Mutating a minibinder against a tautomerase family protein

The target is a tautomerase family protein from Bacillaceae.

Target sequence: MPYVSLALKAQHNGLSVNKKNQLIRRFTEVLKDTLGKNPATTLVVIHEDDEESANRDNTSLLYQVTSEKGRPTEDEKDTLREEGIRILKEILEHGDDPVDIQIKEISTDNWGLGGESITEKRKKE

Starting binder sequence: DSDFEELARRYLEEFFRNARKFIRSYKSNGASEDDEVYFRFSLGNYVMQLSLNVSSGKGYFTFARYDEDDDFYEVLLDEPVEIDFN

A model of the two together, with the target as the first chain:
Amino acid sequence: MPYVSLALKAQHNGLSVNKKNQLIRRFTEVLKDTLGKNPATTLVVIHEDDEESANRDNTSLLYQVTSEKGRPTEDEKDTLREEGIRILKEILEHGDDPVDIQIKEISTDNWGLGGESITEKRKKE
Amino acid sequence: DSDFEELARRYLEEFFRNARKFIRSYKSNGASEDDEVYFRFSLGNYVMQLSLNVSSGKGYFTFARYDEDDDFYEVLLDEPVEIDFN
Repeated sequence: MPYVSLALKAQHNGLSVNKKNQLIRRFTEVLKDTLGKNPATTLVVIHEDDEESANRDNTSLLYQVTSEKGRPTEDEKDTLREEGIRILKEILEHGDDPVDIQIKEISTDNWGLGGESITEKRKKE
Repeated sequence: DSDFEELARRYLEEFFRNARKFIRSYKSNGASEDDEVYFRFSLGNYVMQLSLNVSSGKGYFTFARYDEDDDFYEVLLDEPVEIDFN
């Protein structure tokens, strides 16, 4: 279950709903096209209005995927980074402002569903 | 819609109850190196997710609706939260 988090530097805040939805669709497409992830399992979130956004040095882009199956290759990680920058340039007019990009492979032990981890639910399937 | 609001309230309460239960179990089991945990619940085309740093109890609650025409989750609410684990 992929999760993409985009935490904007304060100067890029104030996005319309339409702009946010454009970003969400584009990142959802990147995960589908690059990693074969189902859009119906992909959540993209844009963080604008918190104290951490106001104090961050750079816009932060985080891709989180589970580590047990469908781990990204190095080429796929390069594509995620390149596409992330391109999306920010095209939709937000981000220009050459720095972007901190992380790709995290998260254990299913860190994911909960119905009071138990995804690891435990998959064992019962 | 008052029926939807009541249903959402009950699911929200159950969601956080289940999330606290999961997080307590995670903390007592000496879990992974990463302090971030994620709890997701789906009902129909809606999803709720809690993302949380278990050390600080701080994170985000996200409520979203799947757009079947454009194939993405439209975020309806994203709020910072702080959860006390006792």

All structures and binding effects here are model predictions, so experiments might show something different.

1. Should Q49R, in the binder's second strand, go into an affinity-maturation round? Prediction: No; it seems to undermine binding severely. Gln49 rests against target Leu43. The longer arginine also reaches target Tyr3 and hydrogen-bonds to Gln64, but the binder's Asp34 and Val37 lose touch with target Asn110, and its Tyr38 with Tyr3. Making room for arginine may disturb the neighboring strand, so Gln49 stays.

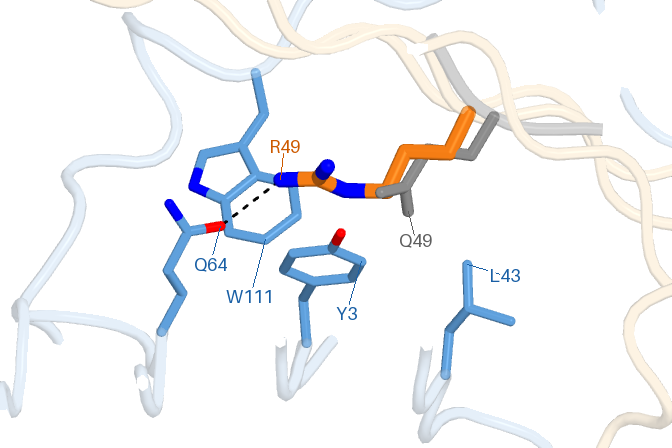
Q49R, with the old side chain in gray, the new one in orange, and target Tyr3, Leu43, Gln64 and Trp111 in blue. The close-ups each come from a single predicted structure, whose polar contacts are dashed; the text counts only contacts that most of the models share.

2. Does the Y38H variant retain, exceed or fall short of the starting design's binding? Prediction: It exceeds it. Like tyrosine, histidine at this first-strand position lies against target Tyr3 and Trp111, hydrogen-bonds to Gln64 and pairs its backbone with Asn110 and Gly112. It gives up contact with Ile106, so the contacts alone don't explain the gain, though a smaller polar ring may fit more comfortably. This becomes the best design so far.

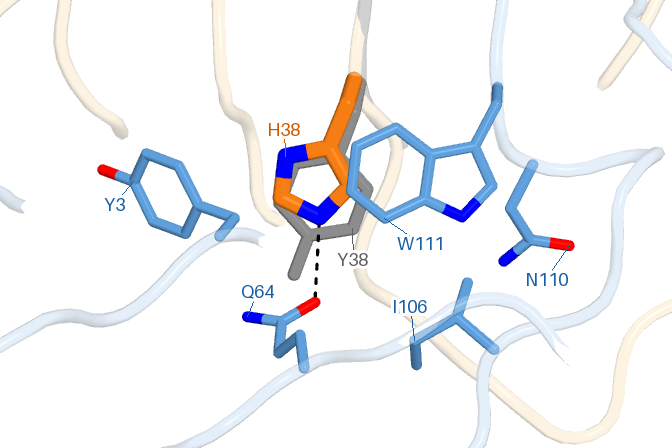
Y38H beside target Tyr3, Gln64, Ile106, Asn110 and Trp111.

3. In which direction do F22M, R40K, T62I and D71E shift affinity? Prediction: Downward, and probably steeply. Phe22, in the binder's helix, covers target Asn110 to Gly112, Glu116 and Ser117, whereas methionine only grazes Trp111. Lys40 loses arginine's hydrogen bonds to the backbone of target Thr41 and Gly112, Ile62 trades Leu43 for Tyr3, and Glu71 only skims Pro39. The whole binder shifts, so blame is hard to assign, and none is kept.

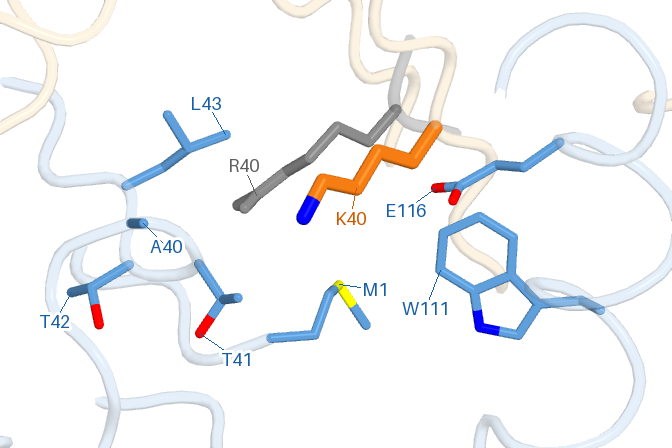
R40K with target Met1, Thr41, Leu43 and Trp111.

4. Do E36H, H38V, R40Y and Y60N undermine what the best design so far does well? Prediction: Yes, badly. The model finds no reliable binding arrangement. Binder positions 36, 38 and 40 normally line up along target Asn110 to Gly112, while Tyr60 leans on target His47. Valine cannot make His38's side-chain hydrogen bond, which may contribute, but the set is dropped without a clear culprit.

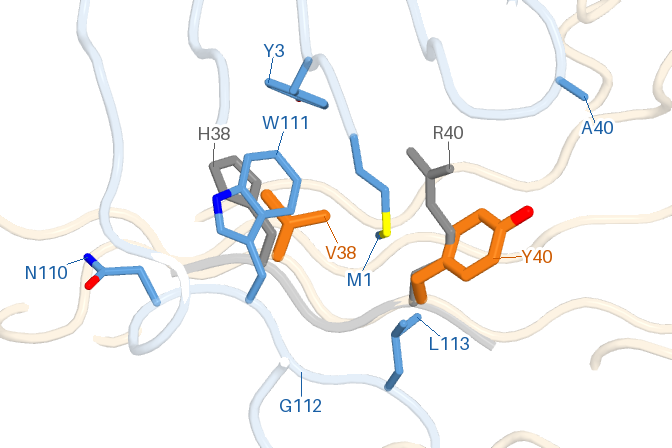
R40Y and H38V overlaid on the earlier design's pose, near target Met1, Tyr3, Trp111 and Gly112.

5. Would E36K, R40E, Y66R and Y73F damage the interface? Prediction: Yes, binding likely suffers greatly. The binder's placement becomes uncertain. Two charges reverse on its first strand, Tyr66 loses the ring that lies over target Pro39 and Ala40, and Phe73 lacks the hydroxyl that presumably bonds to Ala40's backbone. Any of these could matter, and the variant is set aside.

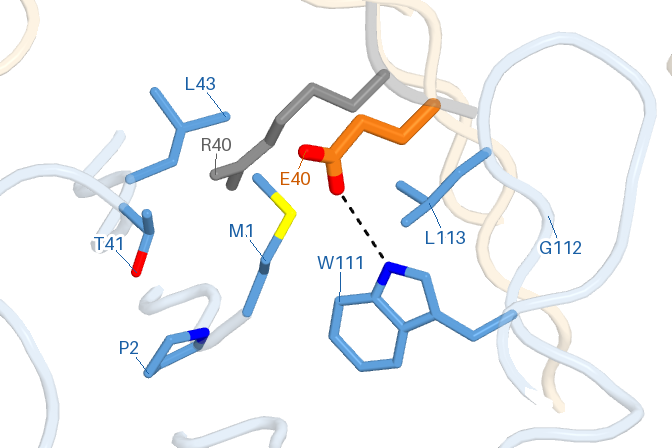
R40E with target Met1, Pro2, Thr41 and Leu113.

6. Could E36V, F39I, Q49H and Y73L cost the binder some of its grip? Prediction: Yes, the modelled grip loosens drastically. No dependable complex emerges. These mutations alter residues that touch target Asn110, Gly112, Leu43 and Ala40, respectively, and leucine cannot offer Tyr73's side-chain hydrogen bond. Their effects can't be separated here, and the best design so far stands.

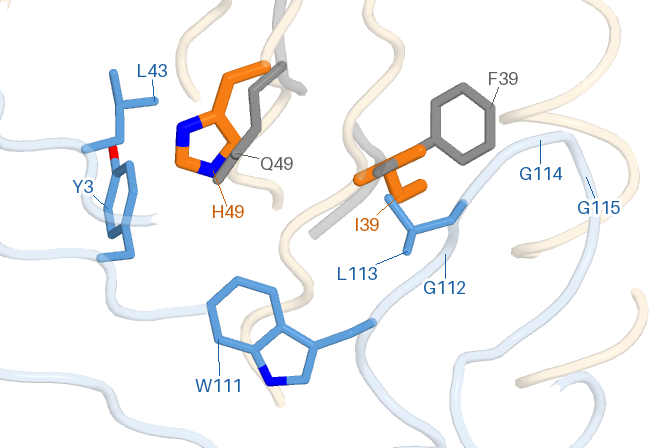
F39I and Q49H superimposed on the earlier pose, with target Tyr3, Leu43, Trp111 and Gly112.

7. Should F39I alone go into the maturation round? Prediction: Optional; binding seems unaffected. Phe39 sits against target Gly112, which isoleucine only brushes. Meanwhile, binder Asn18 meets target Gly114 and Gly115, and binder Arg40 gains a backbone hydrogen bond with Gly114, perhaps compensating. The ring looks dispensable, but with no gain Phe39 stays.

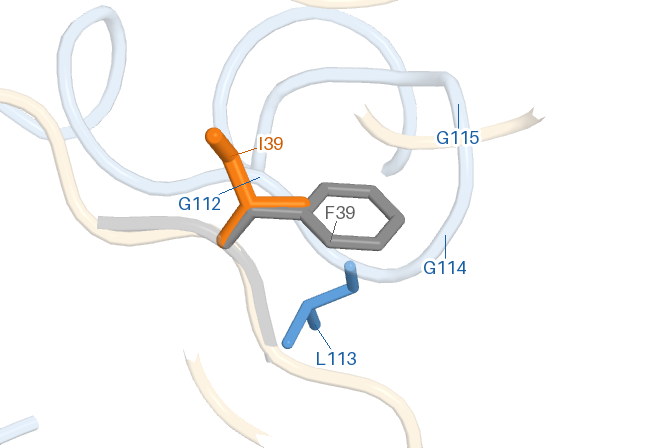
F39I beside target Gly112, Leu113, Gly114 and Gly115.

8. Does the variant with Y26W, E36Q, S51P and F72V retain, exceed or fall short of the best design so far? Prediction: Its binding falls far short. The model cannot settle on a docking position. Proline removes a backbone NH from the binder's second strand, and valine is much smaller than Phe72, which spans target Asn21, Ile24, Arg25 and Thr28. Tyr26 and Glu36, both bonded to target Asn110, change too. The cause stays open, and all are discarded.

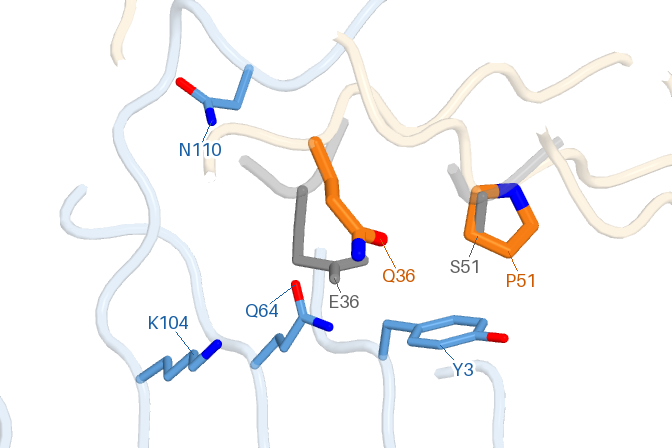
E36Q and S51P laid onto the earlier pose, near target Tyr3, Gln64, Lys104 and Asn110.

9. Which way do F39N, R40H, E74Y and D78N move affinity? Prediction: Neither way; it is likely unchanged. Asn39 still touches target Gly112, and His40 keeps its backbone pairing there while losing the bond to Thr41. On the binder's fourth strand, Tyr74 settles against target Asn21, and Asn78 adds a hydrogen bond to Ile46's backbone. Gains and losses may cancel, and nothing is carried forward.

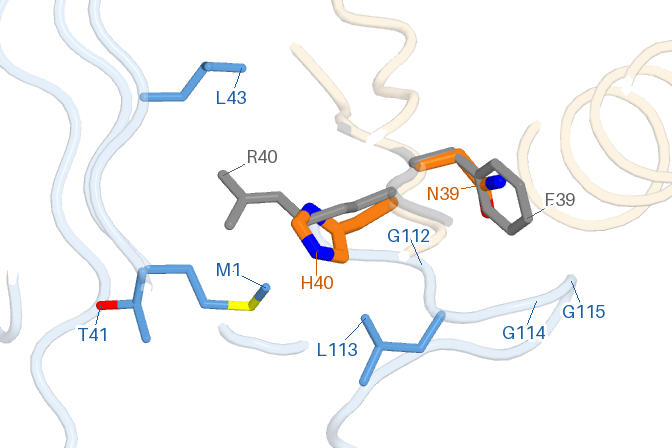
R40H and F39N with target Met1, Thr41, Gly112 and Leu113.

10. Do Y26R, E36S, V37I and E74L erode the binding of the best design so far? Prediction: No, the variant keeps pace. Arg26 preserves the hydrogen bond to target Asn110 and adds one to Asp109's backbone. Ser36 keeps its backbone link to Asn110 and bonds to Gln64, Ile37 touches Asn110 as valine does, and Leu74 hardly reaches target Asn21. The preserved hold on Asn110 may explain the tie, which leaves the design unchanged.

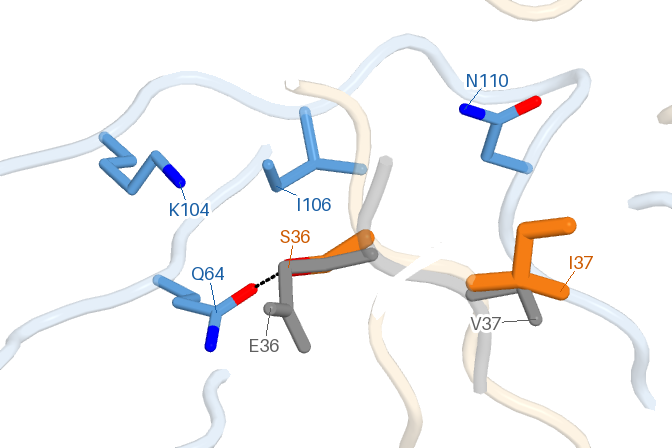
E36S and V37I beside target Gln64, Lys104, Ile106 and Asn110.

11. Would F22L, F39Y, R40K and Y66F harm the interface? Prediction: No, binding likely holds. Leu22 makes only glancing contacts where phenylalanine packs broadly, but Tyr39 reaches target Gly114 and hydrogen-bonds to Gly115's backbone, possibly offsetting that. Phe66 still covers target Pro39 and Ala40. Lys40 keeps its pairing with Gly112 this time, so lysine need not break it. None is adopted.

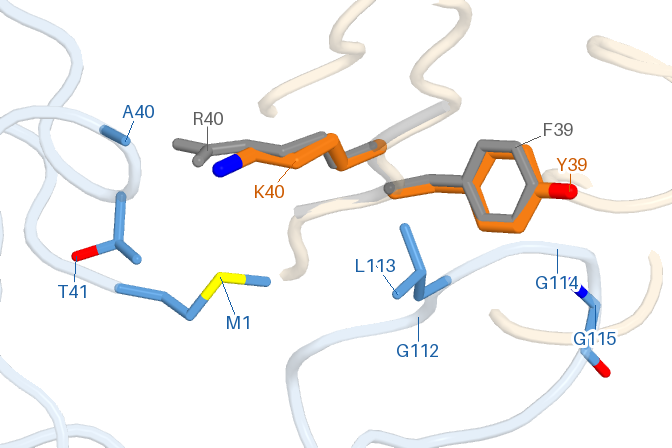
R40K and F39Y with target Met1, Thr41, Gly112, Gly114 and Gly115.

12. Could E36T, R40N, Y66M and P80R weaken the binder's grip? Prediction: Yes, the grip is expected to loosen sharply. No trustworthy bound structure results. Binder positions 36 and 40 flank the pairing with target Asn110 to Gly112, Met66 removes the ring over target Pro39 and Ala40, and Pro80 has no consistent contact to lose. That singles out no mutation, and all are left behind.

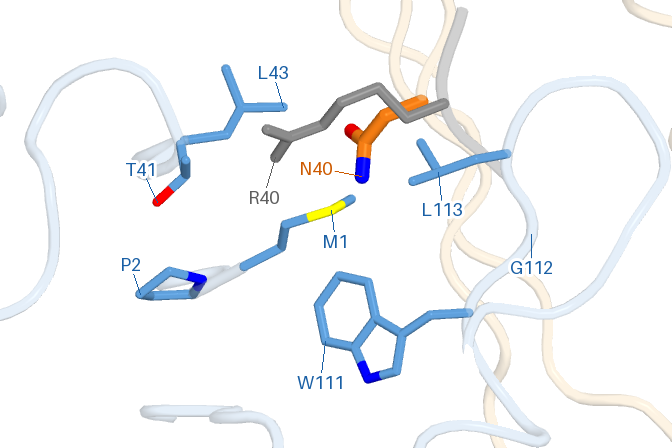
R40N placed on the earlier pose, with target Met1, Pro2, Thr41 and Gly112.

13. Should R40E, Q49H, S51E and D78H go into the maturation round? Prediction: Yes; they seem to boost binding. His49 extends from target Leu43 to the rings of Tyr3 and Trp111, while neighboring Glu51 stays against Tyr3 and gains a hydrogen bond to Gln64. Glu40 gives up target Met1 and Thr41 but keeps the Gly112 pairing, and His78 lies against Val45 and His47 without aspartate's hydrogen bond. Fuller packing around Tyr3 may help, but credit belongs to the set, especially as R40E and Q49H each fare poorly in other company. All four join Y38H in the best design so far.

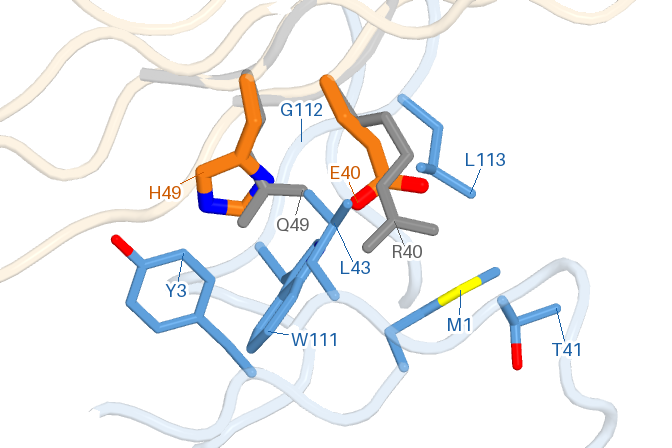
R40E and Q49H with target Met1, Tyr3, Leu43, Trp111 and Leu113.

14. Does the D70E variant retain, exceed or fall short of that design's binding? Prediction: It retains it. Asp70, in a binder loop, scarcely reaches target Arg25, while the longer glutamate rests against it. The charges are complementary, but no salt bridge appears, which may be why little changes. Asp70 stays.

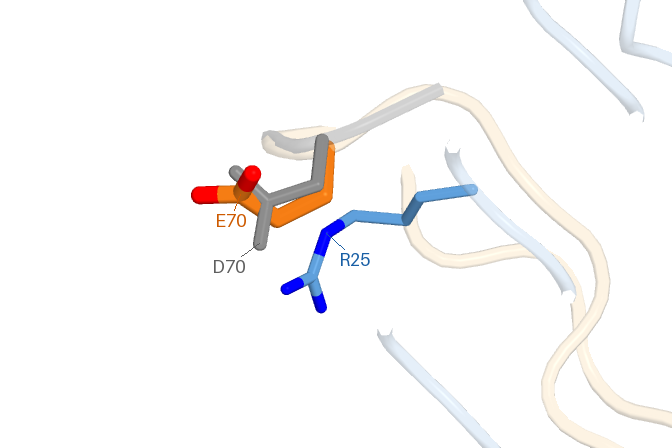
D70E next to target Arg25.

15. In which direction do F22T, H38P, Y66F and Y73I shift affinity? Prediction: Downward, likely by a lot. The model cannot place the binder with confidence. Proline lacks the NH that His38 can use in backbone pairing with target Asn110 and Gly112, making it a plausible suspect. However, binder positions 22 and 73 also lose their rings, and position 66 its hydroxyl. The variant is dropped.

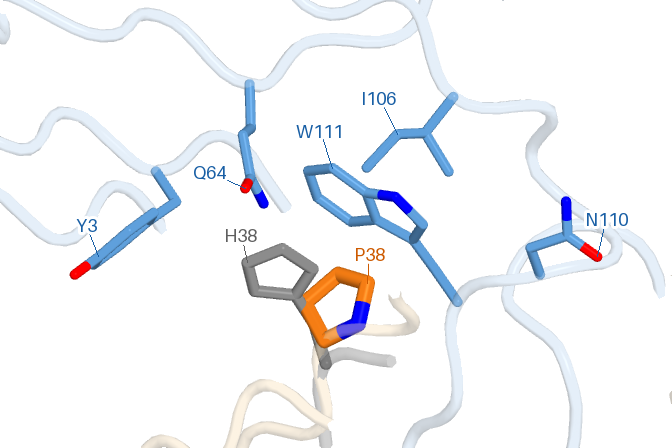
H38P beside target Tyr3, Gln64, Ile106, Asn110 and Trp111.

16. Does Y73L alone undermine what the best design so far does well? Prediction: Yes, binding appears weaker. Leucine still touches target Ala40 and Leu43 and adds Thr41 and Thr42, but the hydrogen bond to Ala40's backbone disappears. Binder Asn18 and Phe22 also slip off target Gly115. Extra packing apparently cannot replace that polar anchor, so Tyr73 stays.

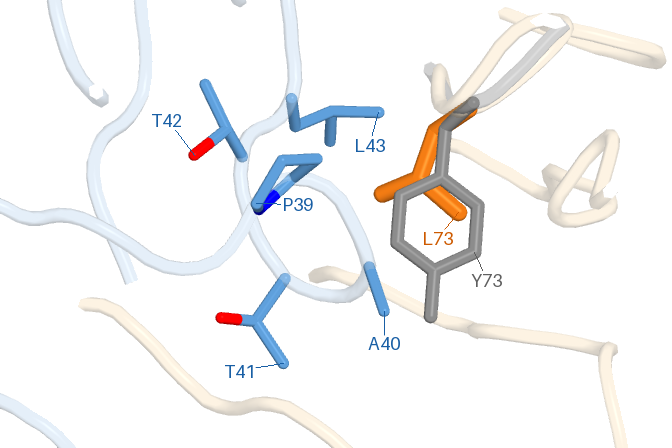
Y73L with target Pro39, Ala40, Thr41, Thr42 and Leu43.

The best design overall is variant 13, carrying Y38H, R40E, Q49H, S51E and D78H. It is predicted to bind far better than the starting design, with a confidently modelled interface.

Final binder sequence: DSDFEELARRYLEEFFRNARKFIRSYKSNGASEDDEVHFEFSLGNYVMHLELNVSSGKGYFTFARYDEDDDFYEVLLHEPVEIDFN

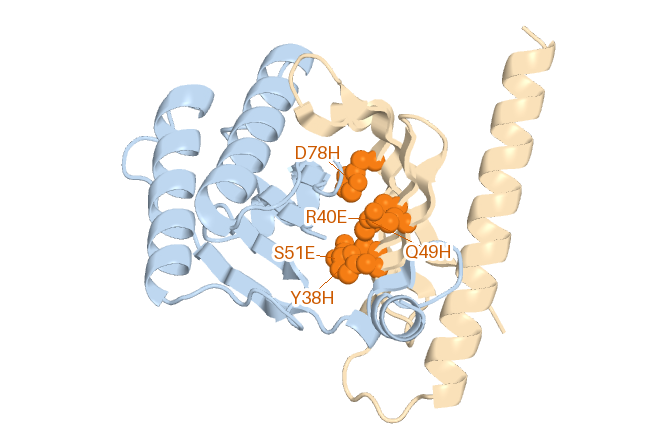
The final complex, with the target in pale blue, the binder in pale orange and the side chains that differ from the start as orange spheres.

What does this target want? The predictions favor a binder strand, positions 36 to 40, that pairs its backbone with target Asn110 and Gly112. Histidine is preferred to tyrosine at 38, while 39 and 40 accept varied side chains, depending on their company. Around target Tyr3, Trp111 and Gln64, the favored combination is a compact ring at 49 and a hydrogen-bond acceptor at 51, supported only as a set with Glu40 and His78.

Elsewhere, the best model uses aromatic residues: Phe22 over target Trp111 and the following loop, Tyr26 at Asn110, Tyr66 over Pro39 and Ala40, Phe72 along the helix around Ile24, and Tyr73 bonded to Ala40's backbone. Of these, only Tyr73 is tested alone, and every variant replacing it fares worse.

The predictions argue against arginine at 49 and against losing the hydrogen bond at 73. More tentatively, they discourage proline in the contacting strands and changes at 36, where only the serine variant holds level. Additional contacts do not by themselves bring better predicted binding.